The target is a halobacterial output domain-containing protein from Natrialbaceae, and the sequence shown may be just one domain of it. Its binding site combines a largely nonpolar helical patch, the edge of a strand and an acidic loop.

Target sequence: MNKNKYRRRIEDGESATVAVTRAVARVSNTPSEELPTLYGSIPTNALDALVDRGDDVQIRFEYDGFDVEVTAEEVRLEKRH

Starting design, a 65-residue minibinder: MEKKRKSTVKITEADFRSMLRSLEKIIEEFFRLLEEGGSEEELEEERERIIEYFRDMLEILRAAA

Predicted starting complex, target first:
């Protein structure tokens, strides 16, 4: 398995937006407040709503040099060039 | 110079069909309530769930274009 992949569970009460930001902050060793706004990459209200209310929903997008995949259960990151 | 956000959202057909399946379940609940004589409040709430979910789907789809 490539070491450029990372997974993080989405915690109870944690929005998809927060989970993605925390994942990228962790992997990049960057405080979350220094990251680009997630809204610049994806409509965050829609992301949160679809993931929260959807059953078996999967959303993929690019953010801060990562390929991001979000489901109800987890965030996956893959670094790309 | 490009100042607009480029399309960073990537939706596969499978992704979109998963969203459609979730919407179908919400619609089925509305019609079940209607058939069973659900209260006006219950029907209104379910109708709003359909509208909100569909709006969010369209917003994501638009971001992918």
């Amino acid at each position: 398995m490539n070491k450029n992949k990372y997974r993080r569970r989405i915690e109870d009460g944690e929005s998809a937006t927060v989970a993605v930001t925390r994942a990228v902050a962790r992997v990049s060793n960057t405080p979350s407040e220094e990251l680009p706004t997630l809204y610049g990459s994806i409509p965050t209200n829609a992301l949160d709503a679809l993931v929260d209310r959807g059953d078996d929903v999967q959303i993929r997008f690019e953010y801060d040099g990562f390929d991001v995949e979000v489901t109800a259960e987890e965030v996956r990151l893959e670094k790309r060039h | 110079m490009e100042k607009k956000r480029k399309s960073t959202v990537k939706i596969t057909e499978a992704d979109f069909r998963s969203m459609l399946r979730s919407l179908e379940k919400i619609i089925e609940e509305f019609f079940r309530l209607l058939e069973e004589g659900g209260s006006e409040e219950e029907l209104e709430e379910e109708r709003e769930r359909i509208i909100e979910y569909f709006r969010d789907m369209l917003e994501i789809l638009r971001a992918a274009a």

The binder lays an N-terminal loop along the strand at target Arg60 and Glu62. Its first helix reaches the loop at target Asp55, and its second covers the patch of target Ile42, Pro43, Ala46 and Leu50. All structures and outcomes here are computed: a prediction, not an assay, judges each variant.

## Variant 1: Asp56 to Glu, Glu59 to Lys

In the binder's second helix, Asp56 rests on target Ala46 and Leu50, and Glu59 on target Pro43 and Ala46. The predicted consequence of mutating both is preserved binding, and the starting design stays. Glu56 hydrogen-bonds to the backbone of target Ala46 and trades target Leu50 for Ala49, while Lys59 only grazes the surface. A gain and a loss may cancel.

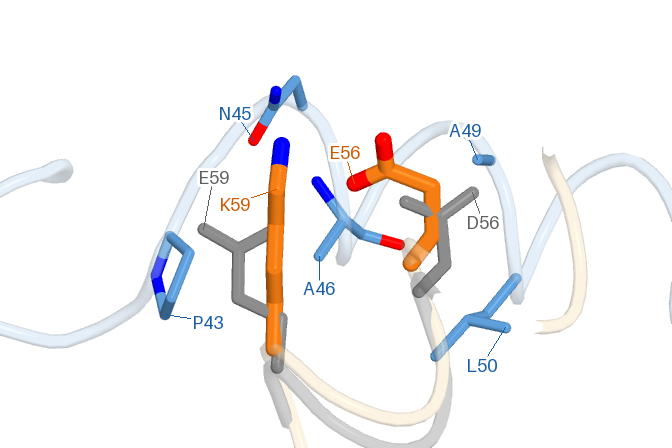
Asp56 to Glu and Glu59 to Lys near target Pro43, Ala46 and Leu50, with old side chains gray, new ones orange and target residues blue. Here and below, any dashes link polar atoms that lie close in one sampled model; the text goes by what most predictions agree on, which may be fewer bonds.

## Variant 2: Asp56 to Ala

Binder Asp56, against target Ala46 and Leu50, now changes alone. For the binder carrying Ala56, the predicted association is strongly favored over the starting design, and the mutation is kept. Alanine touches the same two residues, so the gain probably comes from no longer stripping water from a carboxylate to place it on a nonpolar surface.

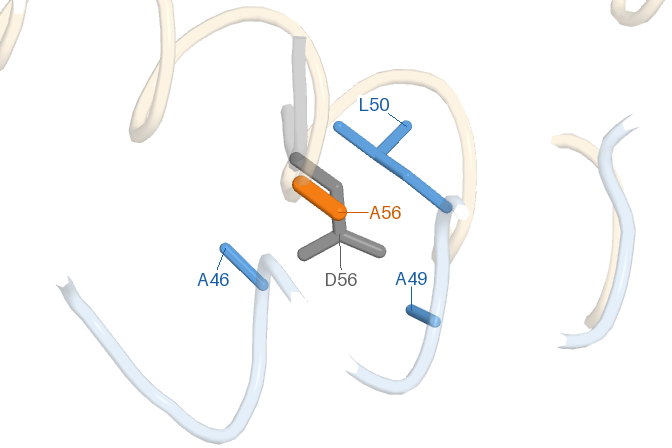
Asp56 to Ala beside target Ala46, Ala49 and Leu50.

## Variant 3: Asp15 to Glu, Tyr53 to Phe

Binder Asp15, in the first helix, touches target Gln58 and forms a salt bridge with target Arg60. Binder Tyr53, in the second, lies on target Leu50 and Arg53. The two mutations are expected to improve binding, and both carry forward. The longer Glu15 keeps the bridge and adds a hydrogen bond to target Gln58, while Phe53, lacking the hydroxyl, also meets target Gly54. Either or both could be responsible.

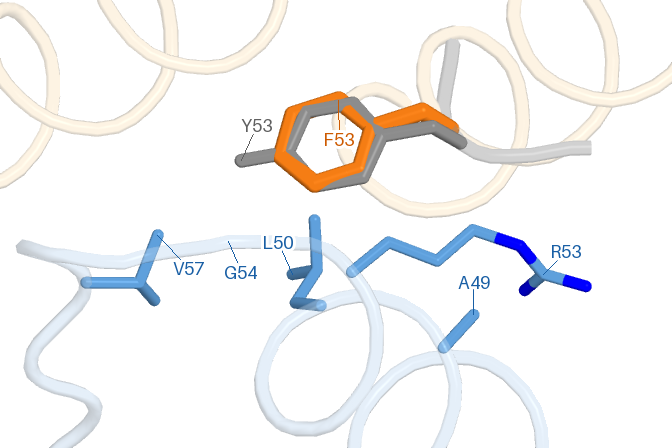
Tyr53 to Phe beside target Leu50, Arg53 and Gly54.

## Variant 4: Ala56 to Ile

Binder Ala56 presents a methyl group to target Ala46 and Leu50. If it becomes isoleucine, the complex is predicted to form much less readily, so alanine stays. No reliable bound arrangement emerges. Isoleucine is also nonpolar, but its branched side chain may not fit between the binder and target helices.

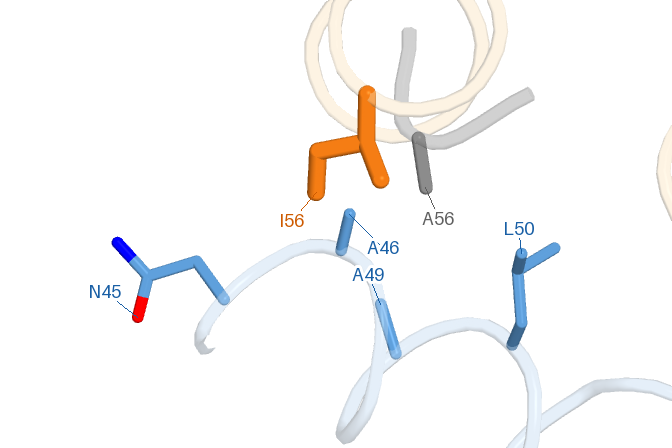
Ala56 to Ile near target Asn45, Ala46, Ala49 and Leu50.

## Variant 5: Ser18 to Lys, Met19 to Ile, Lys25 to Arg

Along the binder's first helix, Ser18 and Lys25 brush target Asp56 and Asp55 respectively, and Met19 sits on target Leu50 and Val57. Our model suggests that the three mutations enhance recognition of the target, and all are kept. Lys18 settles against target Asp56, Arg25 forms a salt bridge with target Asp55, and Ile19 retains methionine's partners, although binder Glu15 loses its packing against target Gln58. Better pairing with the acidic loop is a plausible cause, but no single mutation can be credited.

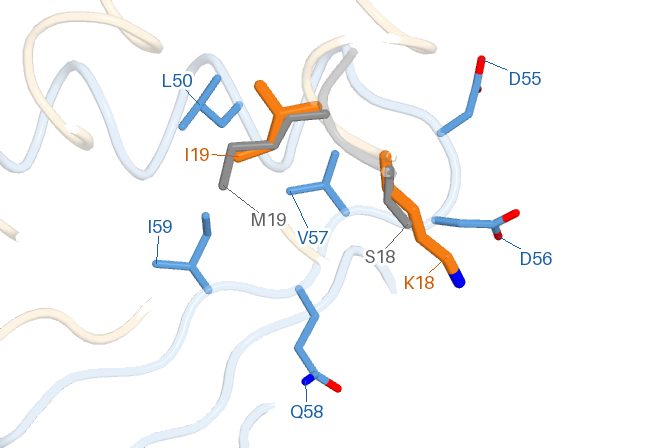
Met19 to Ile and Ser18 to Lys near target Leu50, Asp56 and Val57.

## Variant 6: Glu59 to Lys

Binder Glu59 lies against target Pro43 and Ala46. Reversing its charge is computed to be unfavorable for binding, and glutamate remains. Lysine touches the same residues, so the contacts do not explain the loss. In variant 1, a different background, including binder Glu56, may have masked it.

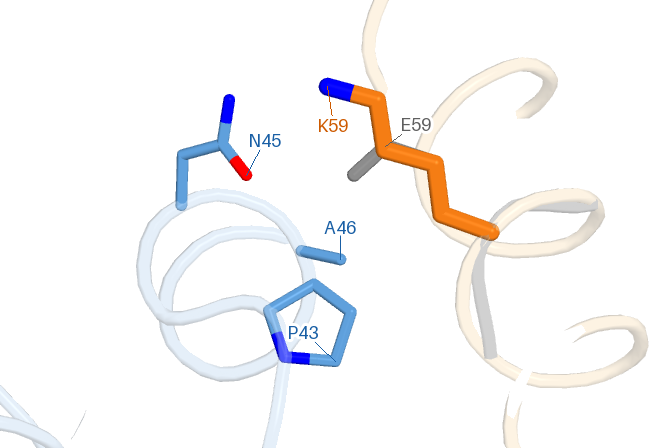
Glu59 to Lys beside target Pro43, Asn45 and Ala46.

## Variant 7: Thr8 to Lys

In the binder's loop, Thr8 touches target Ser41, hydrogen-bonds to its backbone, and pairs backbone to backbone with target Glu62. The modelled consequence of lysine here is preserved binding, and the mutation is not adopted. Only the hydrogen bond is lost at target Ser41, and binder Val9 slips off target Phe61. The surviving backbone pairing may explain the tolerance.

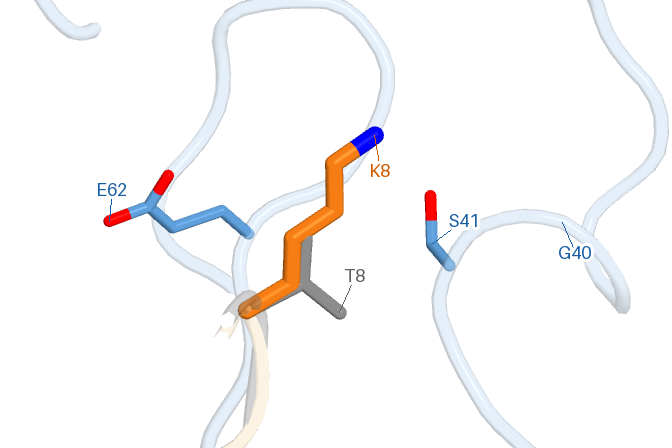
Thr8 to Lys near target Gly40, Ser41 and Glu62.

## Variant 8: Arg49 to Tyr

Binder Arg49, in the second helix, sits close to the like charge of target Arg53. With Tyr49, the predicted association is disfavored relative to the best design so far, so arginine stays. Tyrosine removes the apparent repulsion and leans on target Arg53, leaving the loss unexplained by the contacts.

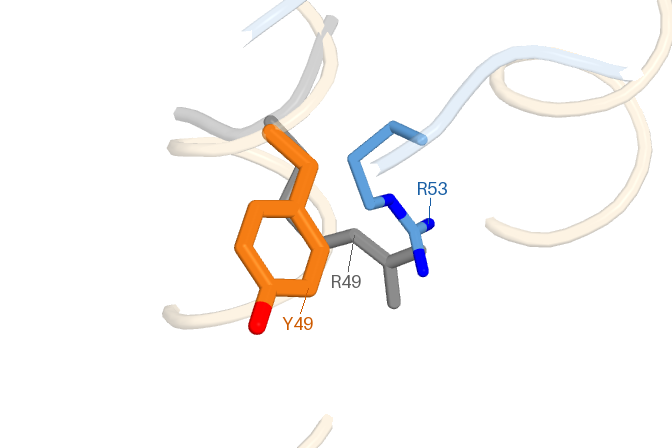
Arg49 to Tyr beside target Arg53.

## Variant 9: Arg49 to Leu, Glu52 to Phe, Phe53 to Leu

These three binder residues surround target Arg53. Arg49 lies near it, Glu52 forms a salt bridge with it and touches target Ala49, and Phe53 covers it along with target Leu50 and Gly54. The mutations are expected to weaken binding greatly and are dropped. The binder cannot be placed with confidence. Losing the salt bridge or the aromatic ring at binder position 53 could contribute, but the effects cannot be separated.

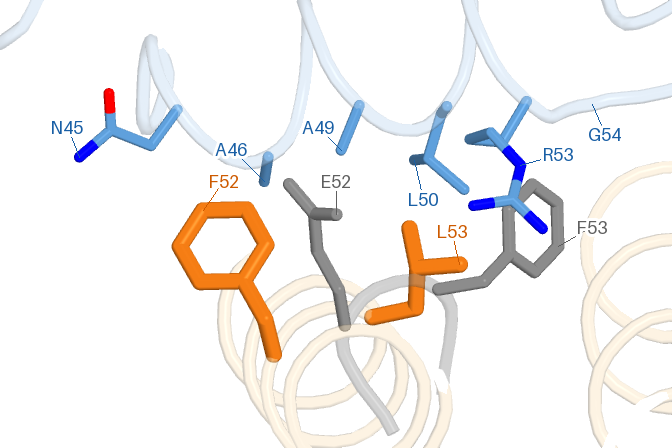
Glu52 to Phe and Phe53 to Leu near target Ala49, Leu50 and Arg53.

## Variant 10: Ala56 to Leu

Binder Ala56 still faces target Ala46 and Leu50. If it becomes leucine, the complex is predicted to form far less readily, and alanine is retained. The binding geometry becomes uncertain. Leucine suits helices well, so its shared fate with isoleucine points to branched bulk as the likely problem.

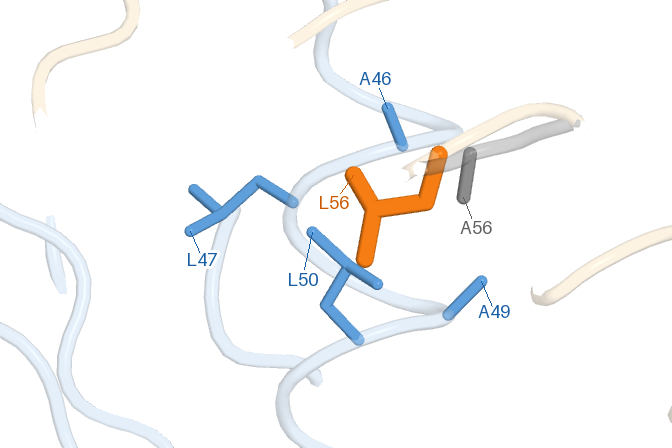
Ala56 to Leu, laid onto the earlier design's pose, near target Ala46, Leu47, Ala49 and Leu50.

## Variant 11: Ser7 to His, Val9 to Leu, Ile26 to Tyr

In the binder's loop, Ser7 skims target Glu62, and Val9 nestles against target Ile42 and Phe61. Ile26, in its first helix, just reaches target Arg53. Our model suggests that these mutations severely hinder recognition, and none is kept. His7 makes no lasting contact, Leu9 loses target Ile42, and binder Thr8 loses its hydrogen bond to target Ser41. The disturbed loop may outweigh the packing and hydrogen bond that Tyr26 gains with target Arg53.

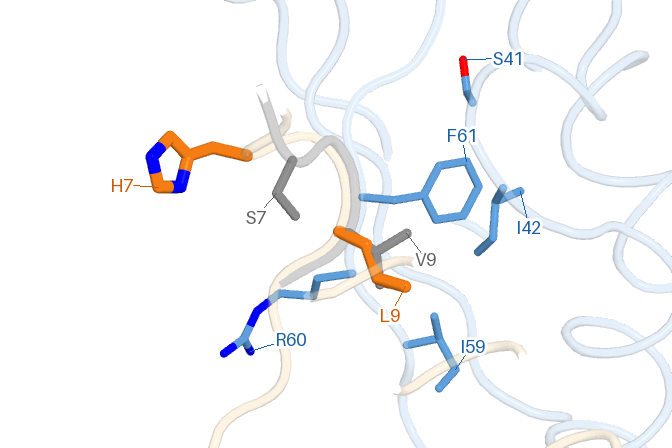
Val9 to Leu and Ser7 to His near target Ser41, Ile42 and Phe61.

## Variant 12: Lys10 to Ala

Lys10, in the binder's loop, forms salt bridges with target Glu62 and Asp67, lies near target Arg80, and pairs its backbone with that of target Arg60. Mutation to alanine is predicted to be neutral for binding, and lysine stays. Only the backbone bond survives. The bridges may add little, or relief of repulsion from target Arg80 may offset their loss.

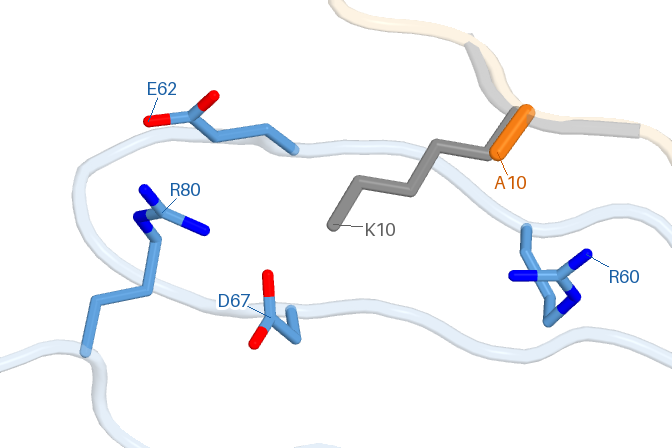
Lys10 to Ala near target Arg60, Glu62, Asp67 and Arg80.

## Variant 13: Val9 to Tyr, Glu15 to Met, Ser22 to Tyr

Binder Val9 contacts target Ile42 and Phe61, and binder Glu15 bonds to target Gln58 and Arg60. Binder Ser22 touches target Gly54 and hydrogen-bonds to the backbone of target Asp55. The predicted consequence of the three mutations is greatly weakened binding, and they are discarded. There is no dependable pose to inspect, but two large rings may crowd the interface, and methionine cannot form the salt bridge.

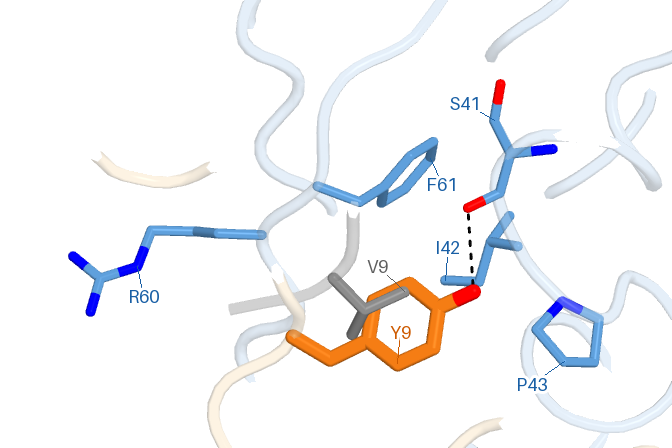
Val9 to Tyr near target Ile42, Pro43 and Phe61.

## Variant 14: Ile60 to Met

Binder Ile60, in the second helix, covers target Ile42, Ala46 and Leu50. With Met60, the modelled association is on par with the best design so far, which is unchanged. The flexible methionine keeps those partners and also reaches target Pro43, Leu47 and Ile59. Wider contact need not mean stronger predicted binding, perhaps because a flexible chain costs more to hold still.

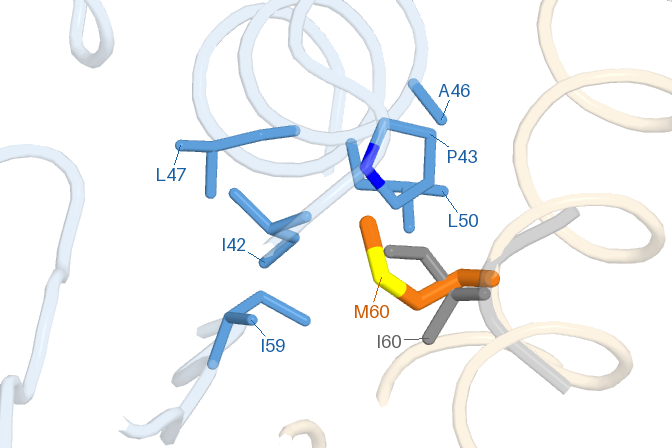
Ile60 to Met among target Ile42, Pro43, Ala46, Leu47, Leu50 and Ile59.

## Variant 15: Phe16 to Leu, Glu46 to Gln

Neither Phe16, in the binder's first helix, nor Glu46, in its second, consistently touches the target. The mutations are expected to leave binding as is and are not carried forward. The new side chains also lack stable target contacts, which probably explains the result.

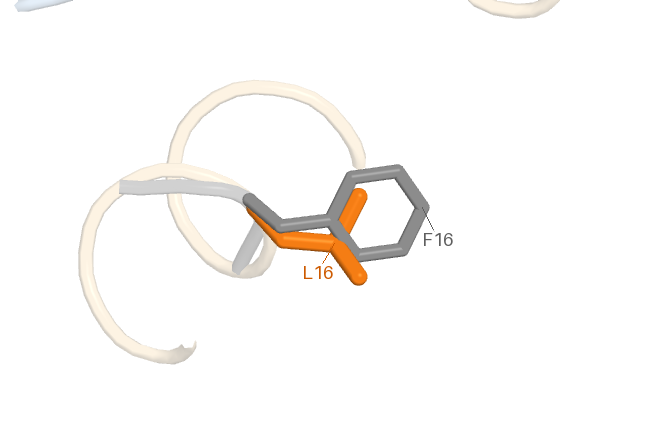
Phe16 to Leu, with no target residue close enough to be drawn.

## Variant 16: Glu59 to Tyr, Ile60 to Leu

Binder Glu59 and Ile60 together cover target Ile42, Pro43, Ala46 and Leu50. If the binder undergoes both mutations, its complex is predicted to form much less readily, so neither is kept. Tyr59 retains only target Pro43, and Leu60 only target Leu50. Elsewhere, binder Val9 and Ala63 lose contacts, and target Arg53 switches its salt bridge from binder Glu52 to binder Glu46. Such widespread changes suggest that the binder shifts on the patch.

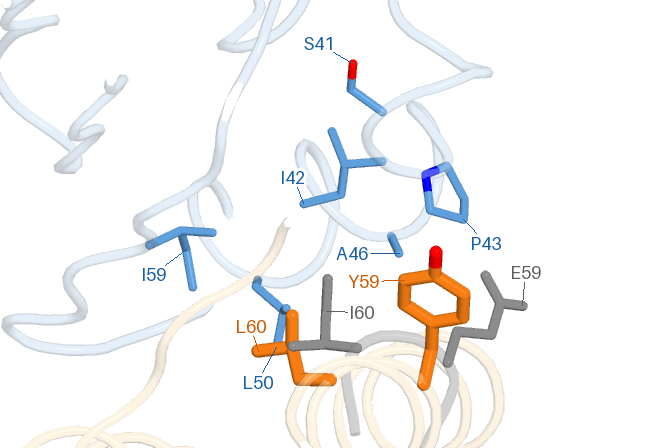
Ile60 to Leu and Glu59 to Tyr near target Ile42, Pro43, Ala46 and Leu50.

## Variant 17: Thr8 to Lys, Leu61 to Val

Binder Thr8 engages target Ser41 and Glu62, whereas Leu61, in the binder's second helix, has no regular target partner. Our model suggests that the pair of mutations does not affect recognition, and neither is adopted. Lys8 again gives up the hydrogen bond to target Ser41 but keeps the backbone pairing, supporting the idea that this side chain is replaceable.

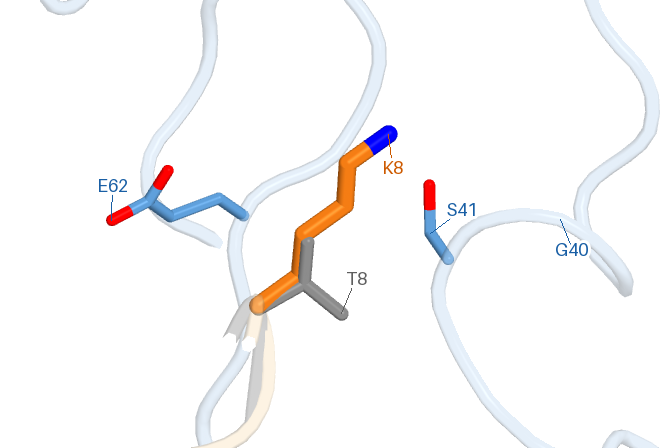
Thr8 to Lys beside target Gly40, Ser41 and Glu62.

## Variant 18: Val9 to Arg, Arg25 to Pro

Binder Val9 rests on target Ile42 and Phe61, and binder Arg25 pairs with target Asp55. The mutations are predicted to be highly unfavorable for binding and are rejected. No trustworthy pose results. Arginine would bring charge into a nonpolar site, while proline would remove a salt bridge and could distort the helix, so either might be at fault.

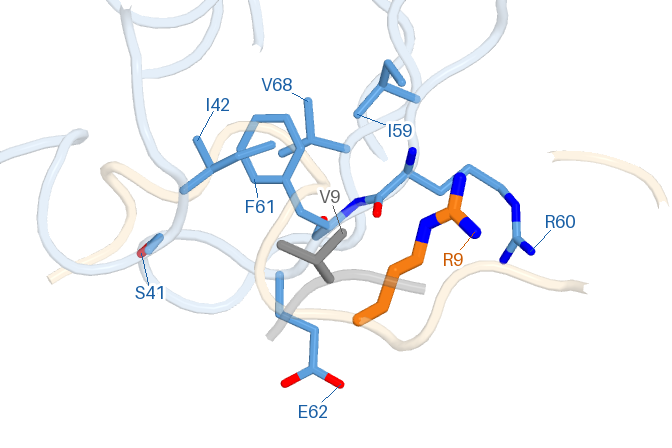
Val9 to Arg, laid onto the earlier design's pose, near target Ile42, Ile59 and Phe61.

## The final design

The best design overall is variant 5, which is predicted to bind far better than the start. It carries Asp15 to Glu, Ser18 to Lys, Met19 to Ile, Lys25 to Arg, Tyr53 to Phe and Asp56 to Ala.

Final sequence: MEKKRKSTVKITEAEFRKILRSLERIIEEFFRLLEEGGSEEELEEERERIIEFFRAMLEILRAAA

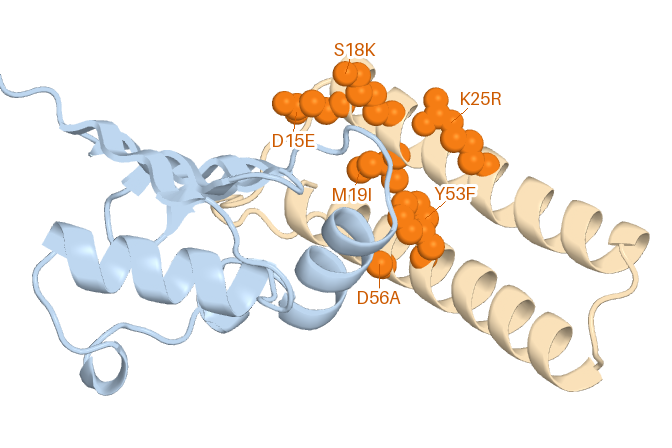
The final complex, with the target pale blue, the binder pale orange and the side chains that differ from the start as orange spheres.

## What the target wants

On the helical patch, the predictions favor nonpolar side chains of fitting size. The clearest case is alanine at binder position 56, where aspartate, isoleucine and leucine all fare much worse. Isoleucine or methionine serves at binder position 60, and binder Phe53 and Ile19 complete the cover of target Leu50.

Along the strand, the favored design pairs the backbone of binder positions 8 and 10 with the target, and both tolerate the substitutions tried. Between them, binder Val9 meets target Ile42 and Phe61. Every variant with a larger residue there fares far worse, although each carries other mutations too.

On the binder's first helix, the predictions favor complementary charges: glutamate at 15 for target Arg60, and basic residues at 18 and 25 for the acidic loop, with the small Ser22 between them. This evidence comes from combined mutations. The predictions argue against lysine at binder position 59, tyrosine at 49, and replacing the binder residues around target Arg53 all at once.